# Substitutions in a nanobody against a PRORP repeat region

The target is the pentacotripeptide-repeat region of a PRORP domain-containing protein from fabids.

Target sequence: MLLKLLVRVGRFERATEIWESMGETGFYPSVSTYAVMIHGLCKKKGKLEEACRYFETMIDEGIPPYASTIEMLRNRLIGFGLMDHIEILACKIARHFFFYTRAGKRNEGQ

Starting nanobody, numbered sequentially along the chain: QVQLQESGGGLVQAGGSLRLSCAASGSEFAPLGMGWYRQAPGKQREFVAISALFVNIYAGSVKGRFTISRDNAKNTVYLQMNSLEPEDTAVYYCNVFHGKRGYWGQGTQVTVSA

Co-folded model of the target and the binder:
Amino acid sequence: MLLKLLVRVGRFERATEIWESMGETGFYPSVSTYAVMIHGLCKKKGKLEEACRYFETMIDEGIPPYASTIEMLRNRLIGFGLMDHIEILACKIARHFFFYTRAGKRNEGQ
Amino acid sequence: QVQLQESGGGLVQAGGSLRLSCAASGSEFAPLGMGWYRQAPGKQREFVAISALFVNIYAGSVKGRFTISRDNAKNTVYLQMNSLEPEDTAVYYCNVFHGKRGYWGQGTQVTVSA
Repeated sequence: MLLKLLVRVGRFERATEIWESMGETGFYPSVSTYAVMIHGLCKKKGKLEEACRYFETMIDEGIPPYASTIEMLRNRLIGFGLMDHIEILACKIARHFFFYTRAGKRNEGQ
Repeated sequence: QVQLQESGGGLVQAGGSLRLSCAASGSEFAPLGMGWYRQAPGKQREFVAISALFVNIYAGSVKGRFTISRDNAKNTVYLQMNSLEPEDTAVYYCNVFHGKRGYWGQGTQVTVSA
């Protein structure tokens, strides 16, 4: 609730403080909490790199994003020509894919 | 708890084309990576292609002949296979990365005759 309001009115420094306090108290951000932050950052020029950092953390924590979050980030990165950020995210996702799908011979004889 | 349903395999002559489909269900969240592996008889399962958000990555042996695409609204990945060769004969497995887990389809047979 408070986080969503702070993001909506553009108080990103305060929103970051709230986010940090959640981690310090052991509360784990949900998929919806990440979506609030990422979507808000995507709406502001100059905040797309920060949105990418939250998305990377989401990936590292194993939290699957909403399709709408993926599409918003994609469209904004393409729209502002941040292709190096697209490459970084894609490489991170590919590394996770290969790590978690090294099946070897697990499905032999199935 | 992701369920995968594959379709589109079959028998085709060398030089022909097939299109594989794989729909993911059982989760409202978009998988981060959707792709394909294949396994020929007596061989290890090998990577074919992955759609990783905005970027597609291919094994060298299929690059230029195969095209992966996805429809995130349907959580469905496609593999368009052109210029098929007998060496492409294998069971093709849809594979999805979701959360910190990989999920596998049941496999669909692709057979390319000379």

All structures and binding outcomes here are model predictions, and experiments might show something different.

## 1. L32W and G33Y

What happens when the binder's CDR1 takes on two large aromatics, L32W and G33Y? The mutant ranks worse than the reference, our best design so far, which for now is the starting nanobody. Neither has a reliable binding pose, so contacts cannot tell us why.

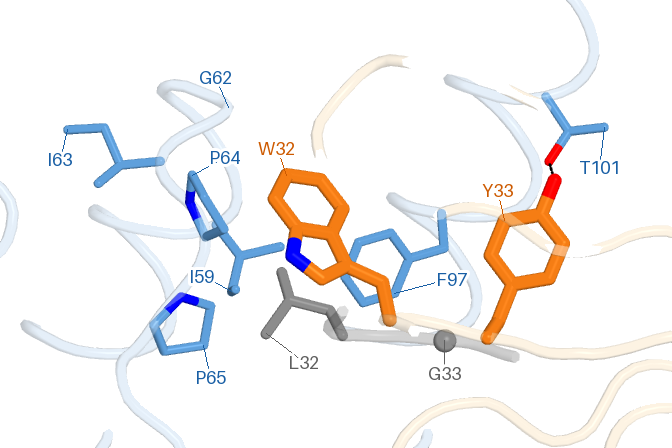
Binder substitutions L32W and G33Y, with old side chains in gray, new ones in orange and target residues including I59, P64 and F97 in blue. Throughout, dashed lines are the polar contacts of just the one model drawn; the text goes by what most predictions agree on, which may be fewer bonds.

## 2. A52V

How does A52V in CDR2 fare? The ranking hardly moves. Valine adds a little hydrophobic bulk, but the pose remains uncertain and the reference stays.

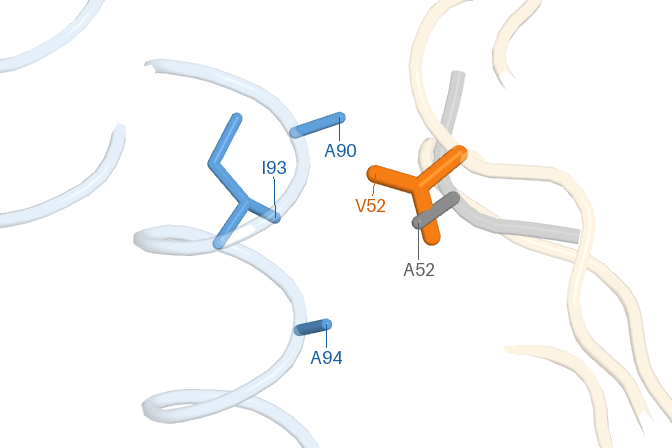
A52V with target residues A90, I93 and A94.

## 3. F29I

What about F29I in CDR1? It ranks worse. A flat ring gives way to a branched chain, though without a dependable pose we cannot point to a lost contact.

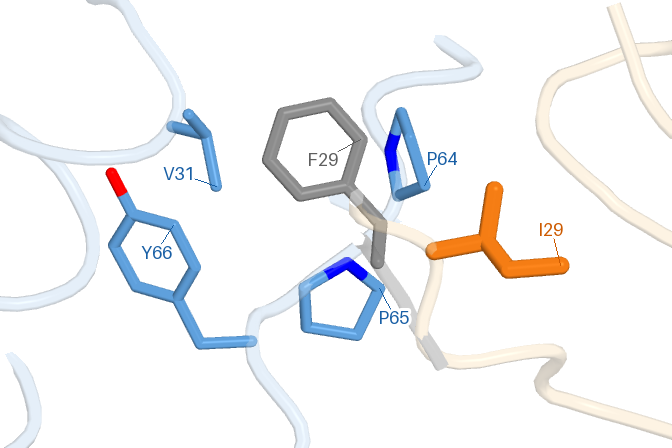
F29I with target residues V31, P64, P65 and Y66.

## 4. E28Y and K100W

What if E28Y in CDR1 and K100W in CDR3 exchange charges for aromatics? The pair ranks worse. The binder is still not placed reliably, and neither substitution can be blamed alone.

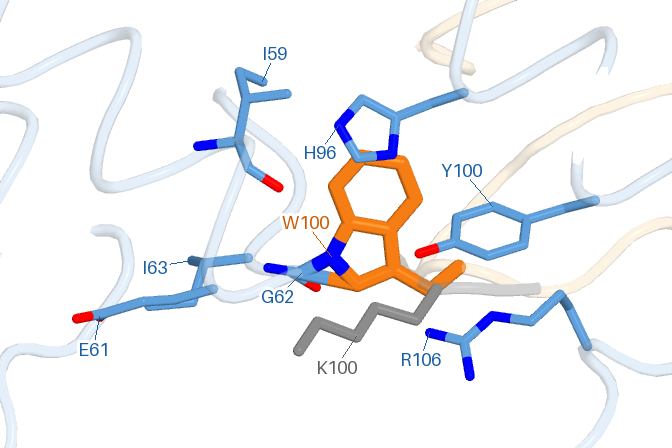
K100W with target residues including E61, H96 and Y100.

## 5. G35D and F54L

How do G35D in CDR1 and F54L in CDR2 do together? They rank below the reference. One adds a charge and the other removes a ring, with no trustworthy interface to show which matters.

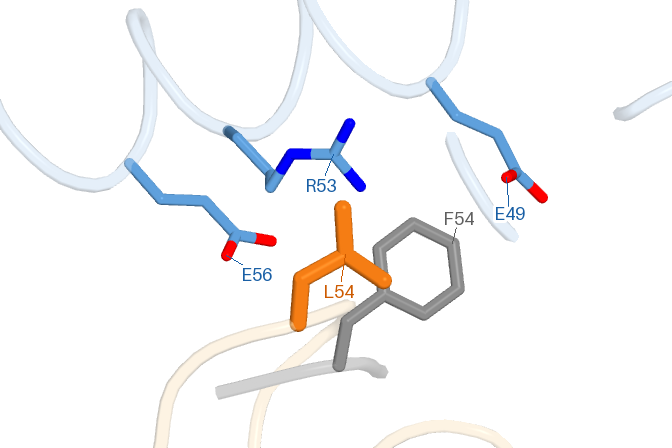
F54L with target residues E49, R53 and E56, the old binder laid onto the new pose.

## 6. G35Y and V55L

Suppose we combine G35Y in CDR1 with V55L in CDR2? This mutant ranks worse. Both residues grow, yet the binding geometry stays unresolved.

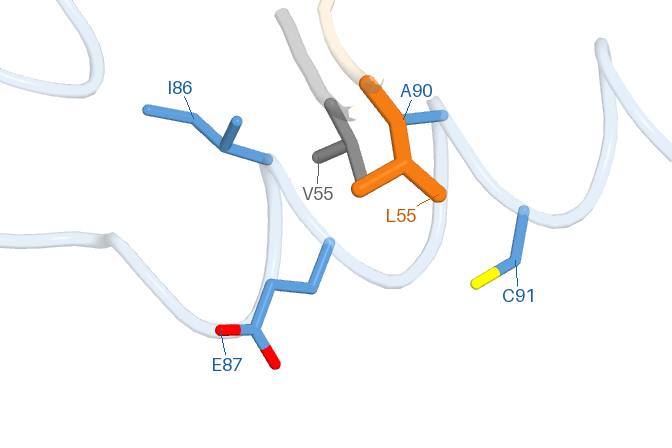
V55L with target residues I86, E87, A90 and C91.

## 7. A52E and K100P

What follows from A52E in CDR2 with K100P in CDR3? A worse ranking. The pair makes the binder more negative and proline restricts the backbone, but no credible pose links either effect to the result.

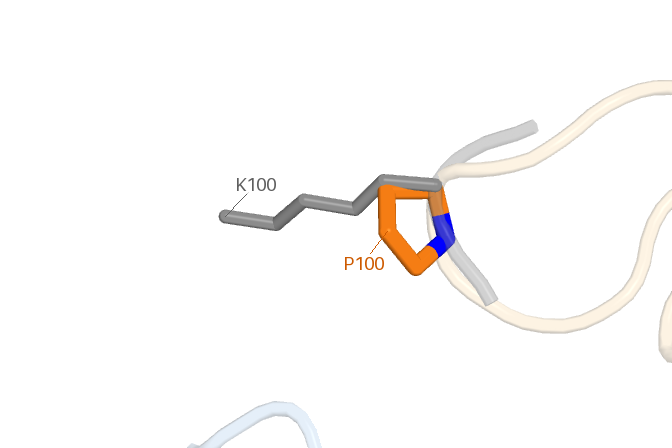
K100P, the old binder laid onto the new pose, with no target residue close enough to draw.

## 8. L32Y and G99H

Where does L32Y in CDR1 with G99H in CDR3 land? Behind the reference. Each substitution brings in a ring with polar atoms, and their partners, if any, remain unknown.

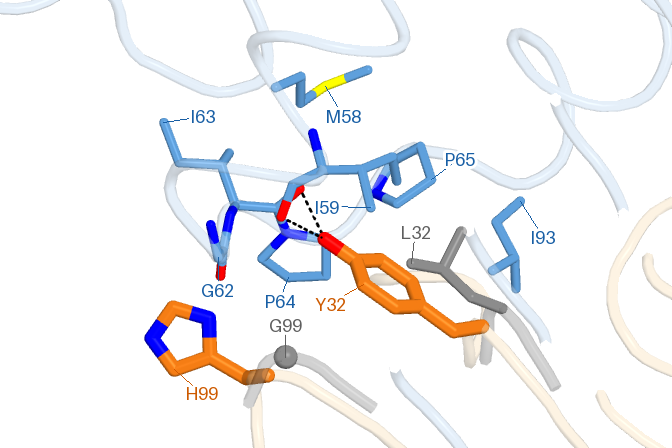
L32Y and G99H with target residues including M58, I59 and P64.

## 9. K100Q and G102R

What if K100Q and G102R move a positive charge along CDR3? The design ranks worse. Its placement is too doubtful to support an explanation.

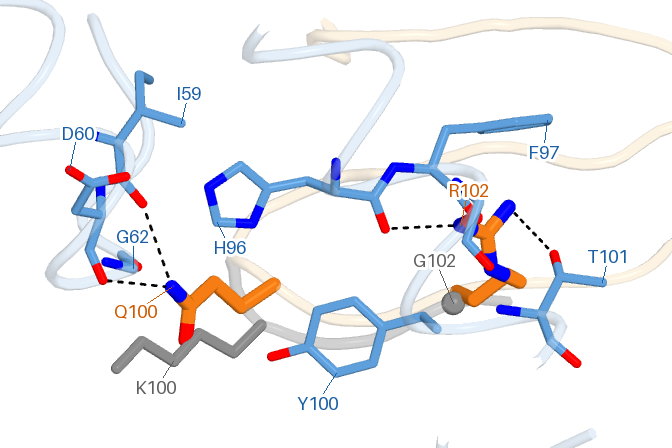
K100Q and G102R with target residues including D60, F97 and Y100.

## 10. A30L and L32T

How does CDR1 respond to A30L with L32T? The ranking falls. Hydrophobic bulk shifts along the loop, again without a settled pose.

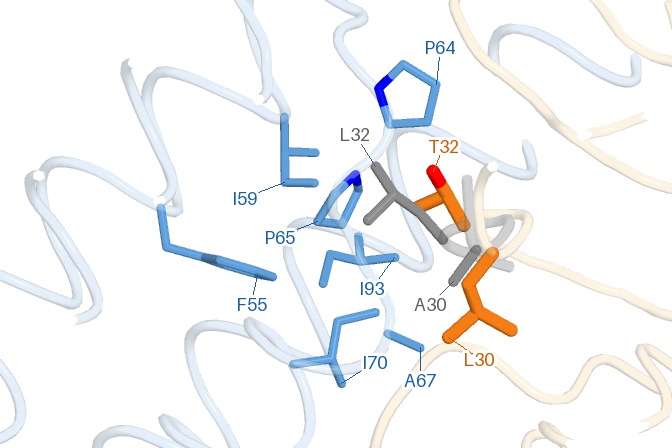
A30L and L32T with target residues including F55, P65 and A67.

## 11. G33F and G35M

What comes of G33F and G35M, both in CDR1? The mutant ranks worse. Replacing glycines can limit flexibility or crowd neighbors, but with no firm pose that is only a guess.

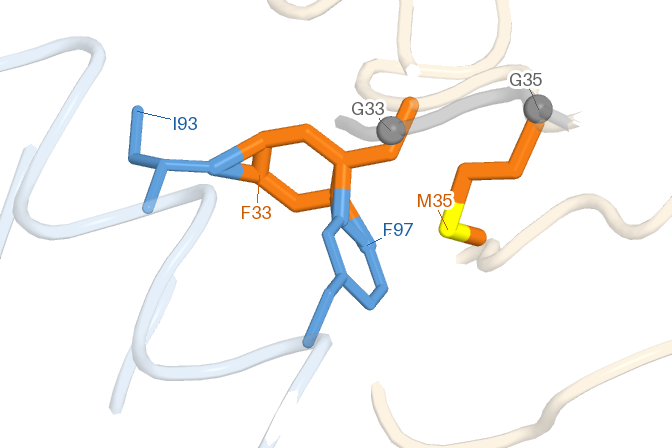
G33F and G35M with target residues I93 and F97.

## 12. G33T and G102N

And what of the polar substitutions G33T in CDR1 and G102N in CDR3? These rank worse as well. No reliable contacts emerge, and the starting nanobody remains the reference.

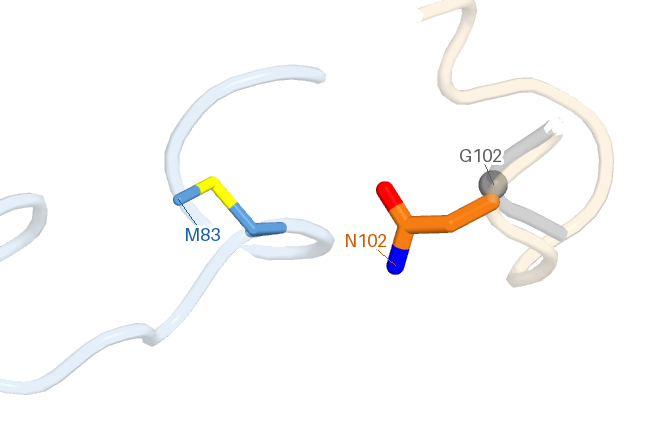
G102N with target residue M83, the old binder laid onto the new pose.

## 13. N95S

What does N95S, at the base of CDR3, do? It ranks far better and becomes the reference. There is now a confident pose, in which binder S95 sits against the target's helical residues F97 and T101.

Serine is shorter than asparagine, so it may leave room for this helix to settle against the nanobody. That is an inference, since we have no dependable view of the asparagine's contacts.

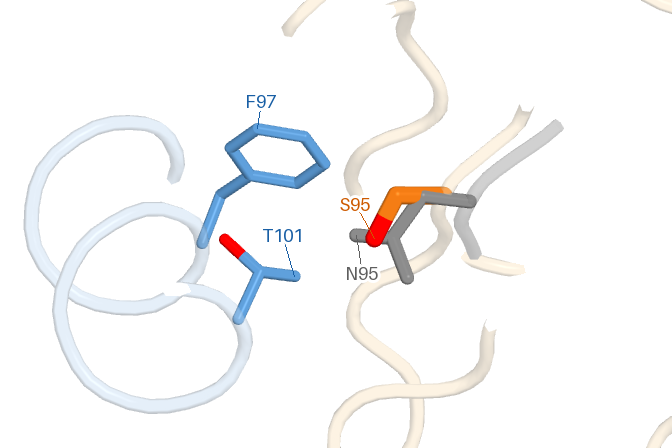
N95S with target residues F97 and T101.

## 14. F29Q

With S95 in place, how does F29Q in CDR1 fare? It ranks about level with the reference and is not kept. The phenylalanine only grazes target P64, whereas glutamine lies against target P64 and P65. Binder A30 also gains a backbone-to-backbone hydrogen bond with target P65. A closer fit to this loop does not by itself lift the ranking.

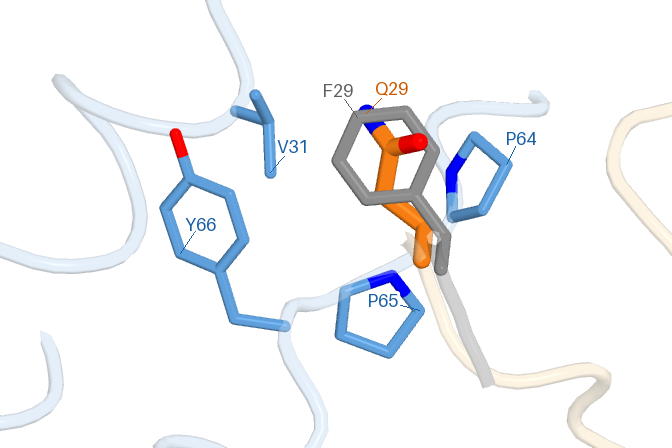
F29Q with target residues V31, P64, P65 and Y66.

## 15. K100R

What changes with K100R in CDR3? The ranking is essentially the same, so lysine stays. Both side chains rest against target E61, G62 and Y100, and arginine adds a hydrogen bond to the backbone of target E61. Such a bond may gain little if it merely replaces one with water.

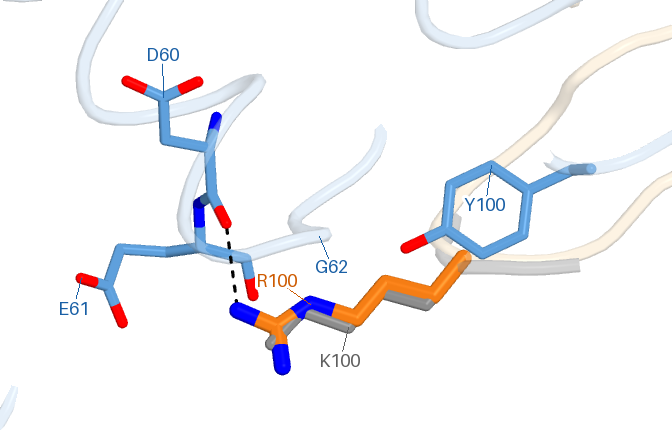
K100R with target residues D60, E61, G62 and Y100.

## 16. F29Q and F97L

What if F29Q is paired with F97L in CDR3? This mutant ranks better, and both substitutions join the reference. Binder L97 keeps the phenylalanine's contacts with target H96, F97 and Y100 but gives up target I59.

Where binder F29 only brushed target P64, Q29 meets target V31, P64 and Y66 and hydrogen-bonds to the P64 backbone. Binder A30 gains its backbone bond with target P65. Binder K100 leaves target E61 and bonds to the backbone of target D60.

Perhaps the smaller leucine fits the aromatic patch more easily and lets the loops settle. F29Q alone was neutral, which points to F97L or to the combination, but we have not seen F97L alone.

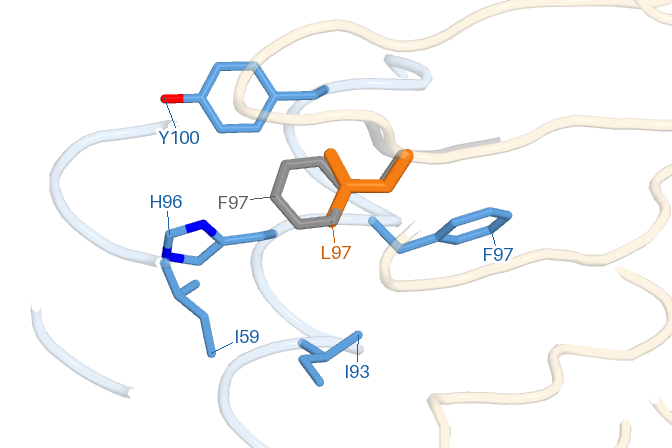
F97L with target residues I59, I93, H96, F97 and Y100.

## 17. K100R

How does K100R do on this new reference? Again it makes no real difference, and lysine stays. Either residue bonds to the backbone of target D60 and touches target G62 and Y100. Arginine also reaches target E61, but a long, positive side chain seems to serve about equally in either form.

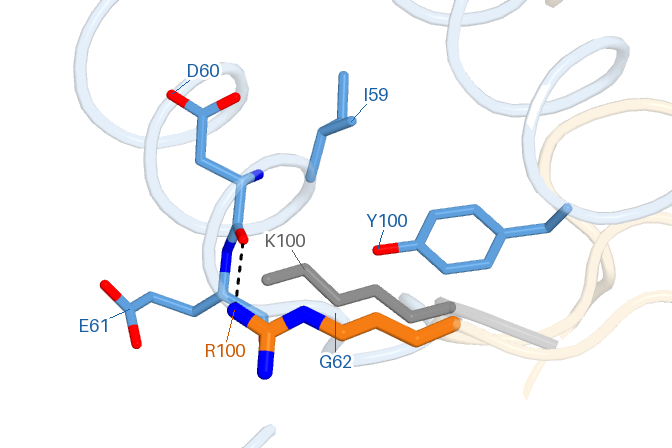
K100R with target residues I59, D60, E61, G62 and Y100.

## 18. M34Y

What is the effect of M34Y in CDR1? The mutant ranks much like the reference and is set aside. Methionine and tyrosine each make only glancing contact with target F97, suggesting that this position contributes little directly. Binder I50 gains a contact with target A94, without evident benefit.

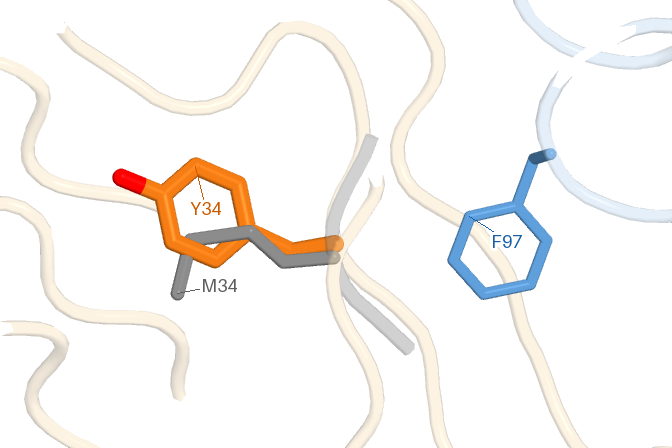
M34Y with target residue F97.

## 19. L32F and H98F

How do L32F in CDR1 and H98F in CDR3 perform? Together they rank better, and both are kept. Binder L32 lies among target F55, I59, P65 and I93. Phenylalanine retains these and extends to target M58, I63 and P64, plausibly filling the hydrophobic pocket more completely. At binder position 98, both rings lie against target P64, and the less polar phenylalanine may suit proline better.

We cannot divide the credit. Tryptophan and tyrosine at binder position 32 appeared in worse mutants, but those had other substitutions and no reliable pose, so they do not isolate the effect of a ring here.

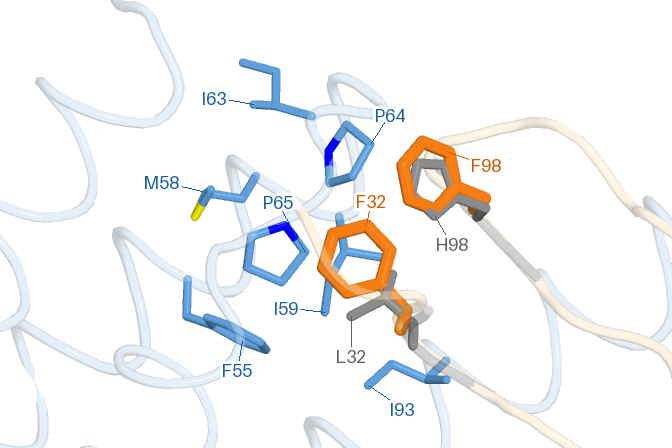
L32F and H98F with target residues including F55, M58, I59, P64 and I93.

## What this target wants

The best design carries F29Q, L32F, N95S, F97L and H98F, and ranks far better than the start.

Its sequence is: QVQLQESGGGLVQAGGSLRLSCAASGSEQAPFGMGWYRQAPGKQREFVAISALFVNIYAGSVKGRFTISRDNAKNTVYLQMNSLEPEDTAVYYCSVLFGKRGYWGQGTQVTVSA

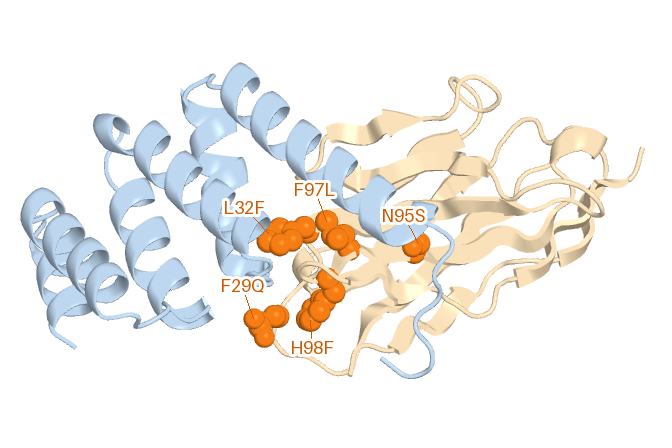
The final complex, with the target pale blue, the binder pale orange and side chains that differ from the start as orange spheres.

The predictions favor a small residue at binder position 95, where serine faces target F97 and T101 and gives the largest improvement. Leucine at binder position 97 suits the neighboring aromatic patch. Framework residues extend this surface: binder Y37 hydrogen-bonds to target T101, W104 rests against that same threonine, and F47 meets target F98.

Around the target's I63–P65 loop, the predictions favor phenylalanines at binder positions 32 and 98, with F32 reaching toward target F55, I59 and I93. Hydrogen bonds to the target backbone come from binder Q29, the A30 backbone and K100, where arginine does about as well.

In CDR2, hydrophobic binder residues I50, A52, L53 and V55 cover a surface that includes target L89, A90, I93 and F97. Binder F54 lies on target I70, E71 and R74, and framework N72 bonds to target E71. These contacts are modelled, but their importance is not isolated.

The predictions argue against keeping asparagine at binder position 95, and against assuming that an extra contact improves a design. Replacing binder glycines 33, 35, 99 or 102 always accompanies a worse ranking, though only in paired substitutions with uncertain poses, so that warning is tentative.